# Substitutions in a minibinder against Zymobacter fructose-2,6-bisphosphatase

The target was fructose-2,6-bisphosphatase from Zymobacter.

Target sequence: MSSLPSLSPLPFIFVRHGETFYNFEKRVAGSRNVPLTPKGEAQALNARQVLTDIADPFVVSSTLDRAIKTARIAMPDHEPMTLAGLCERDWGPLQGNSIPDQMPYVEAVDGVESWEDFQTRVINAINEAQRLAQGRPVIIFAHAGVFRVVRMATQGHLEGKRLPNASPVKLLPAGDTWEMIPLQPEDWA

Starting binder sequence: MILTAERVLERVMERYPDLDYDDLKAFLEEQFEALRKIGVKWDESTVNYSVEYYYKEFKEYKKERQ

The predicted pose of the binder on its target:
Amino acid sequence: MSSLPSLSPLPFIFVRHGETFYNFEKRVAGSRNVPLTPKGEAQALNARQVLTDIADPFVVSSTLDRAIKTARIAMPDHEPMTLAGLCERDWGPLQGNSIPDQMPYVEAVDGVESWEDFQTRVINAINEAQRLAQGRPVIIFAHAGVFRVVRMATQGHLEGKRLPNASPVKLLPAGDTWEMIPLQPEDWA
Amino acid sequence: MILTAERVLERVMERYPDLDYDDLKAFLEEQFEALRKIGVKWDESTVNYSVEYYYKEFKEYKKERQ
Repeated sequence: MSSLPSLSPLPFIFVRHGETFYNFEKRVAGSRNVPLTPKGEAQALNARQVLTDIADPFVVSSTLDRAIKTARIAMPDHEPMTLAGLCERDWGPLQGNSIPDQMPYVEAVDGVESWEDFQTRVINAINEAQRLAQGRPVIIFAHAGVFRVVRMATQGHLEGKRLPNASPVKLLPAGDTWEMIPLQPEDWA
Repeated sequence: MILTAERVLERVMERYPDLDYDDLKAFLEEQFEALRKIGVKWDESTVNYSVEYYYKEFKEYKKERQ
């Protein structure tokens, strides 16, 4: 059993992509390239308010269209670099189906990317973004599952409020723990 | 090819033929004008995702007008 990489203790901003048609329908998207809804586009545009003041950002996204488009709408002056390690978990045979009441986040499921492999690639991708940024503010556009990895790495558990679509959150190292600061806290109420 | 209100209207009516054509047409024209105002352009590949979305949005629109 290989050990997980450690998340670099450097601040970053995380943005979950805007609402997609599968979010609207409560279906598992995973690796499917599902487009944003009109609401998702508006959410991405609204995120611009809190992101526009960040000087000289290093903007990264997963390679999935919904994340890239959210980044382009929210930060039109900063074309994102894409990193495949930031893509949503491959849910294999669950993709396209209704989201079950109990998602098997940790359990091994045939055809589904293992929790361990998913965590490893996400942490590695975030650390790579930090190295490439060379001290610039890092802004990551990705997915709910990717944020679940971030929560585990920074808080030590999976539980917490569901991350709203396209609502930026700042991750700050604070000693041997982390602060999570919603930049649009009204979206979390 | 950019997805139009007329194209979505055609596809929603194919799946849900009992809907009021004139009301649905007016609704979709309004929805696509709102998209145009915020700079949203969808390509044709989005049409199949949009059918169920606009059906449900239209039903809410009709409910609120009663």

All structures and effects described here came from computational predictions, and none was measured.

## S50N

With S50N, affinity for the target was predicted to decrease. In the parent, at this stage the starting design, S50 lay in binder helix 3 against target F21. The variant could not be placed on the target with confidence. The larger asparagine may have fitted poorly among these particular neighbours, and S50 was kept.

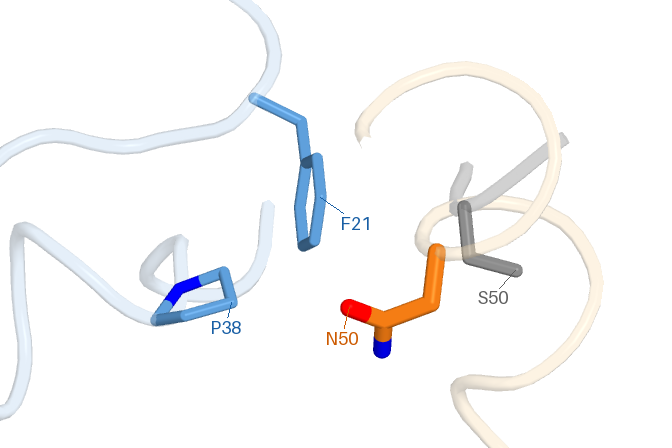
S50N near target F21 and P38, with the old side chain in gray, the new one in orange and target residues in blue. Here and below, any dashes link polar atoms that lie close in one sampled model; only those that persist from model to model count as bonds in the text.

## T46S

After T46S, the binder was expected to hold the target more loosely than the parent did. T46, in helix 3, had rested on target F21 and P35, and no reliable binding arrangement emerged with serine. Serine retains the hydroxyl but lacks the methyl group, which probably suited those nonpolar rings. T46 stayed.

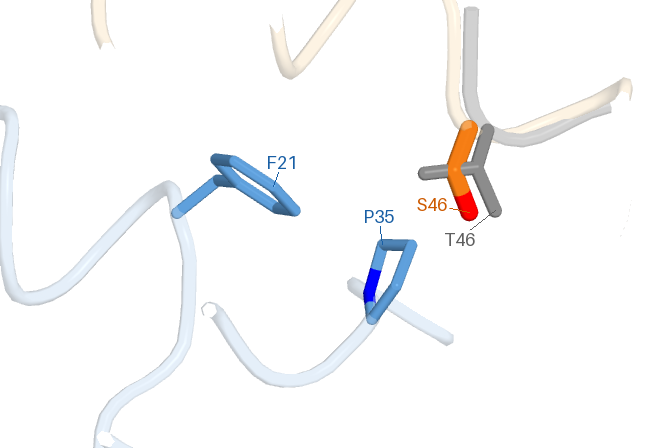
T46S beside target F21 and P35.

## K41E

K41E left predicted binding level with the parent. Binder K41, in a loop, had no consistent contact with the target, and the glutamate only grazed target K69. Reversing the charge apparently mattered little so far out on the rim, and the substitution was not adopted.

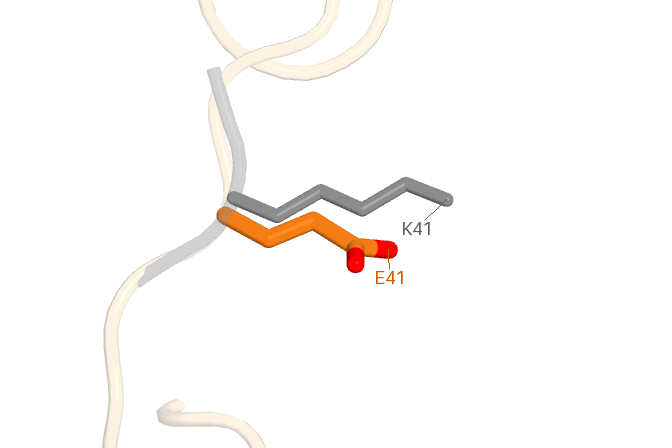
K41E, with no target residue near enough to be drawn.

## W42Q + Y49W + E52I

With W42Q + Y49W + E52I, predicted affinity fell sharply. In the parent, loop residue W42 had lain against target F21, T37 and P38. In helix 3, Y49 had covered target F21, Y22, V34 and P35, while E52 just reached target E25. The variant had no dependable placement, and the loss could not be assigned to any one substitution. All three were discarded.

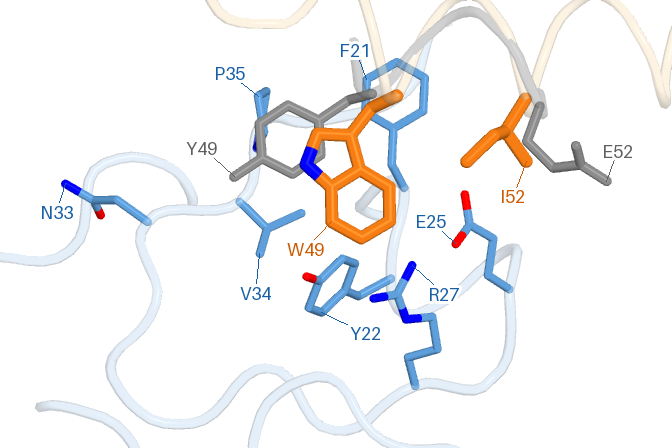
Y49W + E52I, with the variant overlaid on the parent's pose, near target F21, Y22, E25, V34 and P35.

## T46A

After T46A, the modelled hold on the target was looser than the parent's. Threonine's contacts with target F21 and P35 gave way to an uncertain complex. Since both serine and alanine fell short, a hydroxyl alone was evidently not enough, and the branched shape of threonine probably helped fill this spot. The parent was unchanged.

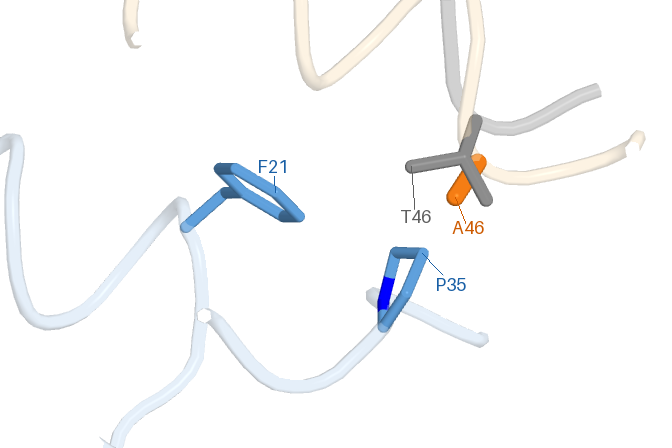
T46A beside target F21 and P35.

## Y53P

Y53P sent predicted binding far below the parent's. Y53 had reached from helix 3 across target F21, F24, T37 and P38, and the proline variant could not be positioned reliably. Proline removes the broad aromatic surface and also lacks the backbone NH that a helix needs, so either could have contributed. Y53 was retained.

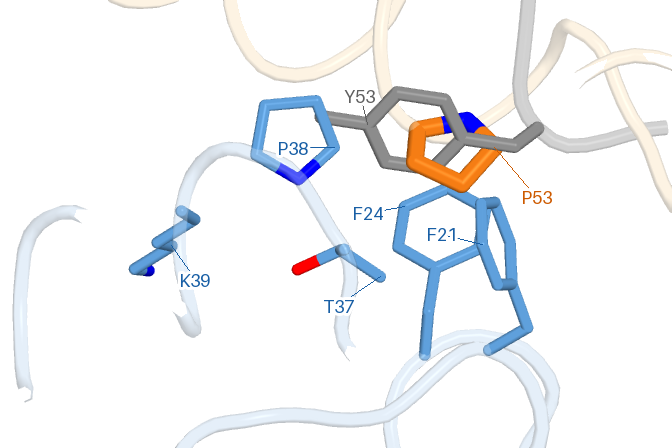
Y53P facing target F21, F24, T37 and P38.

## Y49I

With Y49I, affinity was expected to drop steeply. The tyrosine in helix 3 had spanned target F21, Y22, V34 and P35, whereas isoleucine yielded no trustworthy complex. Isoleucine is hydrophobic but short and branched, which suggested that this patch needed the reach and flat face of a ring. The variant was set aside.

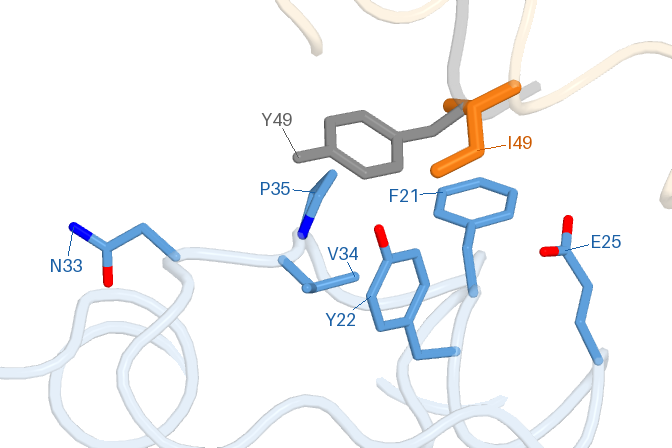
Y49I among target F21, Y22, V34 and P35.

## E52L

After E52L, the binder was predicted to hold the target more tightly than the parent did. E52, in helix 3, had only brushed target E25, but leucine settled against it. Binder I38 also gained contact with target L45. Leucine plausibly helped by removing a negative charge next to another and offering a nonpolar surface to the carbon chain of E25. This variant became the parent.

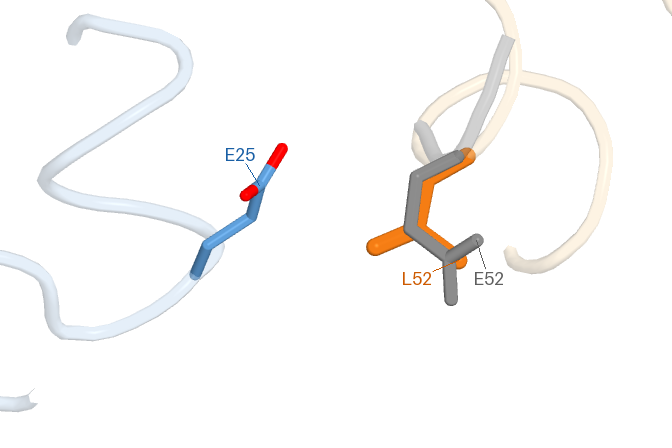
E52L next to target E25.

## W42S

W42S raised predicted binding far above the parent's. The loop tryptophan had pressed on target F21, T37 and P38 and formed a hydrogen bond with target E41, while serine only skimmed P38 and E41. Binder V40 gained contact with target A42. Meanwhile, binder I38 lost target L45, binder Y49 lost target Y22, and binder S50 drew back from target F21.

These mostly lost contacts did not explain the gain. One possibility was that the bulky ring had kept the loop from seating well. W42S was carried forward alongside E52L.

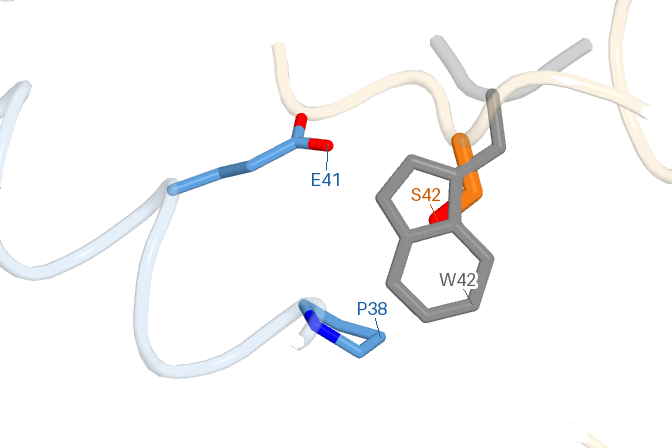
W42S near target P38 and E41, with the old binder overlaid on the new pose.

## Y49W

With Y49W, predicted affinity stayed about where it was. Tryptophan kept the tyrosine's contacts with target F21, V34 and P35 and added target Y22. Binder S42 gained a hydrogen bond to target E41, while binder T46 lost contact with target F21. The site thus appeared to accept either aromatic residue, with gains and losses perhaps cancelling. The parent kept Y49.

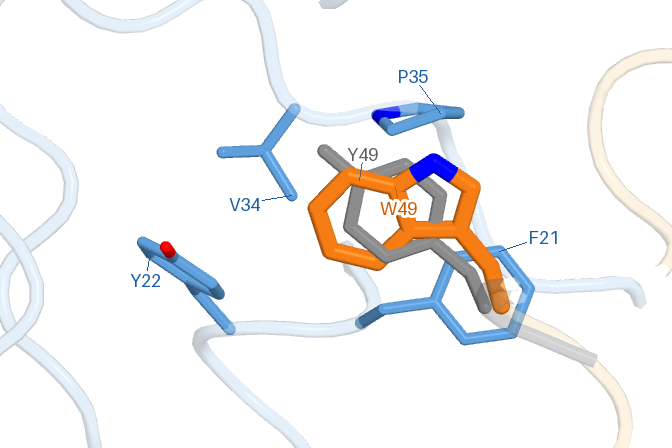
Y49W against target F21, Y22, V34 and P35.

## V40A + Y53L + Y54D

After V40A + Y53L + Y54D, the computed hold was much looser than the parent's. Loop residue V40 had sat on target E41 and A42. In helix 3, Y53 had covered target F21, F24, T37 and P38, with Y54 at the fringe of P38. No convincing complex remained. Each substitution shrank a side chain and Y54D added a charge, but their effects could not be separated. None was kept.

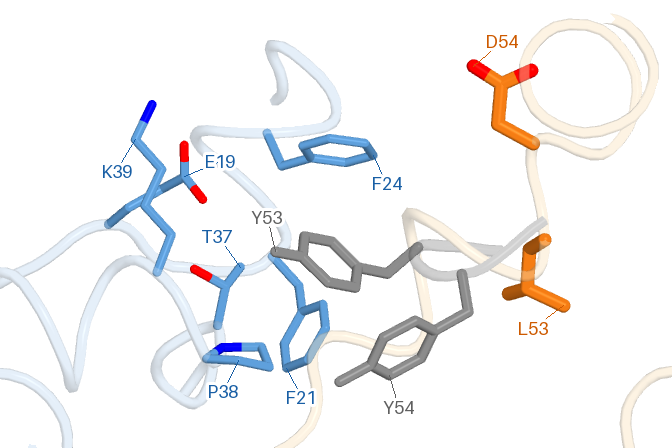
Y53L + Y54D, with the variant overlaid on the parent's pose, near target F21, F24, T37 and P38.

## Y53S

Y53S put predicted binding well below the parent's. Where tyrosine had bridged target F21, F24, T37 and P38, serine made no lasting contact, and the binder took up a different position. Serine retains a hydroxyl and, unlike proline, a normal backbone, so the missing ring was the likelier cause. Y53 remained in place.

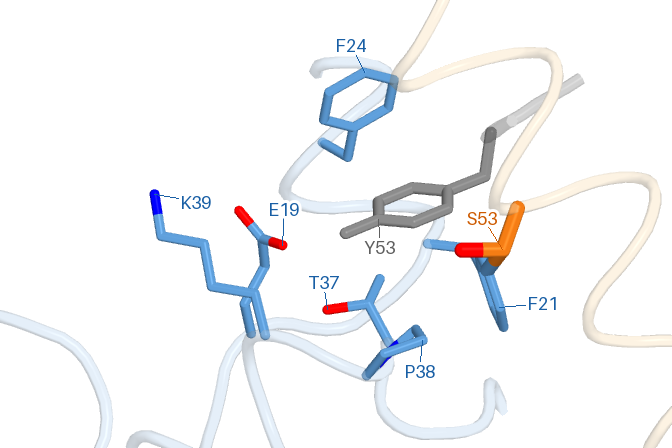
Y53S with target F21, F24, T37 and P38.

## Y49W + S50N + E57L

With Y49W + S50N + E57L, all in helix 3, affinity was predicted to increase. W49 again added target Y22 to the contacts with F21, V34 and P35. S50 had been only marginally in contact with target F21, whereas N50 nestled against both F21 and P38. L57 lay on target F24 as E57 had, offering a fully nonpolar side chain to the ring. Elsewhere, binder S42 gained its hydrogen bond to target E41, binder Y54 closed onto target P38, and binder T46 lost target F21.

No single substitution could be credited. Y49W alone had been neutral, E57L had not been tried alone, and S50N had been unfavorable in the starting design, which suggested that its effect depended on its neighbours. All three passed into the new parent.

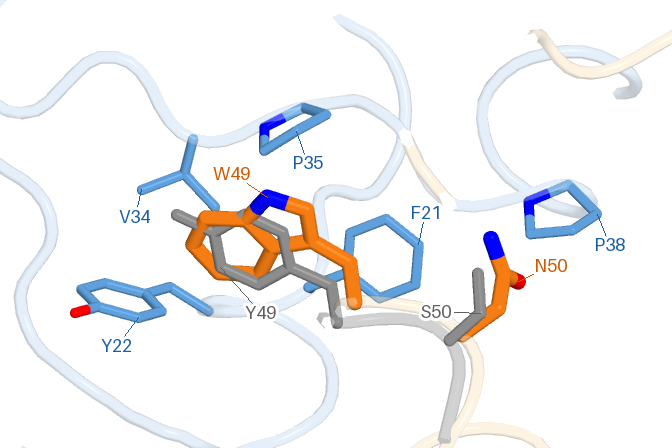
Y49W + S50N against target F21, Y22, V34, P35 and P38.

## N50W

After N50W, the binder was expected to hold on far more loosely than the parent did. Tryptophan touched target F21 and P38 just as asparagine had, but binder Y54, a helical turn away, lost its contact with P38. The large ring may have crowded a space suited to a modest side chain. N50 was kept.

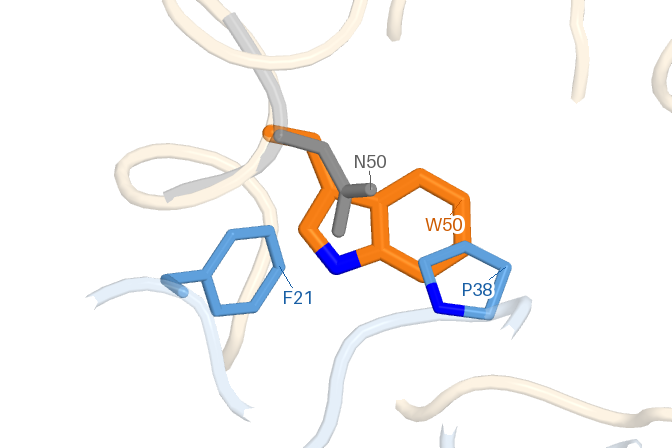
N50W beside target F21 and P38.

## Y53E

Y53E lowered predicted binding greatly relative to the parent. Tyrosine's contacts with target F21, F24, T37 and P38 were replaced by no reliable arrangement at all. As with the other substitutions here, losing the ring was the likely cause, and a charge facing this largely nonpolar patch may have added to the cost. The parent stood.

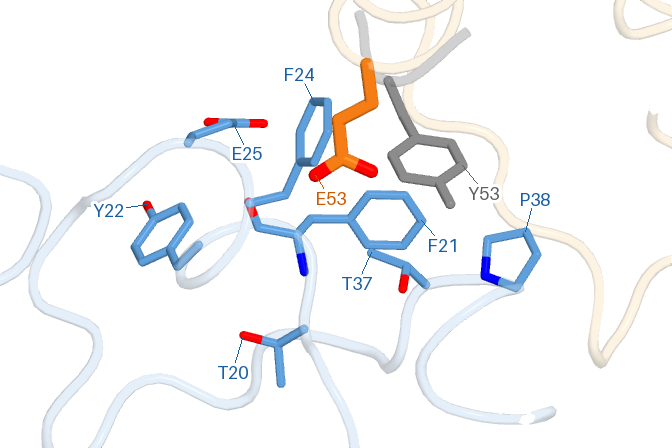
Y53E, with the variant overlaid on the parent's pose, near target F21, F24, T37 and P38.

## V40S

With V40S, predicted affinity decreased sharply. The loop valine had fitted against target E41 and A42, while serine made only glancing contact with target P38, E41, A42 and L45. Valine's methyl groups probably provided a snug fit on this target helix that a smaller, polar residue could not match. V40 stayed.

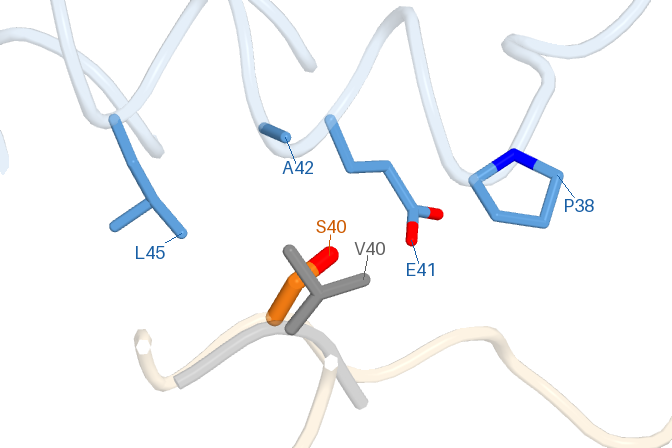
V40S near target P38, E41, A42 and L45.

## Y53N

After Y53N, the modelled hold was much weaker than the parent's. With asparagine in place of the ring that had covered target F21, F24, T37 and P38, the binder's position was again uncertain. A neutral amide did not rescue the site, pointing to lost aromatic surface more than to charge. The substitution was not adopted.

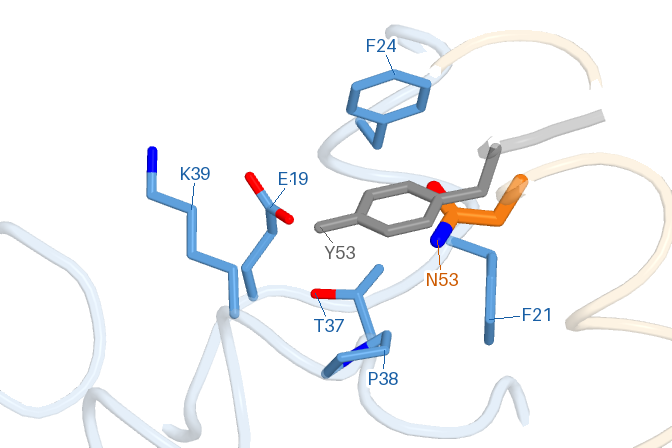
Y53N facing target F21, F24, T37 and P38.

## The final design and what the target favors

The best design carried W42S + Y49W + S50N + E52L + E57L. It was predicted to bind far better than the starting design, with a confidently modelled interface.

Final binder sequence: MILTAERVLERVMERYPDLDYDDLKAFLEEQFEALRKIGVKSDESTVNWNVLYYYKLFKEYKKERQ

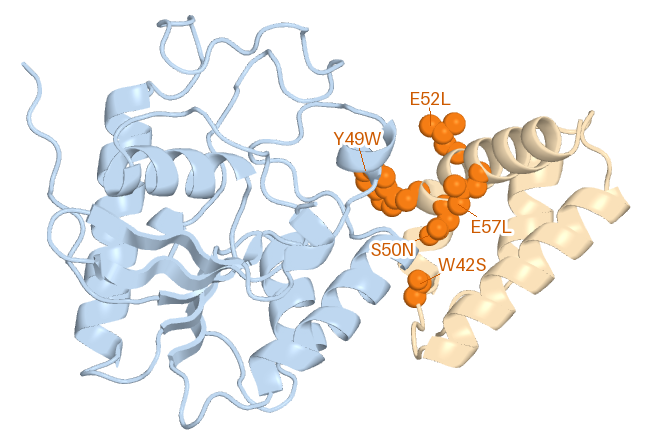
The final complex, with the target in pale blue, the binder in pale orange and the side chains that differ from the start as orange spheres.

The predictions favored a binder helix laying aromatic rings across the target's largely nonpolar surface around F21. Binder Y53 covered target F21, F24, T37 and P38, and every variant that replaced it fared far worse, although no other aromatic was tried. Binder position 49 accepted tyrosine or tryptophan over target F21, V34 and P35, with tryptophan also reaching Y22.

Around these rings, the predictions favored threonine at binder position 46 against target P35, valine at 40 against target E41 and A42, and leucine over glutamate at 52 beside target E25. At binder position 42, serine was strongly preferred to tryptophan and ended up hydrogen bonded to target E41. Binder N50 and L57 were supported only in combination with W49. Binder L35 and Y54 on target P38, and binder K56 on target F24, completed the interface without being tested individually.

The predictions argued against removing the ring at binder position 49 or 53, trimming V40 or T46, and placing tryptophan at 42 or 50, where extra bulk did not bring better modelled binding.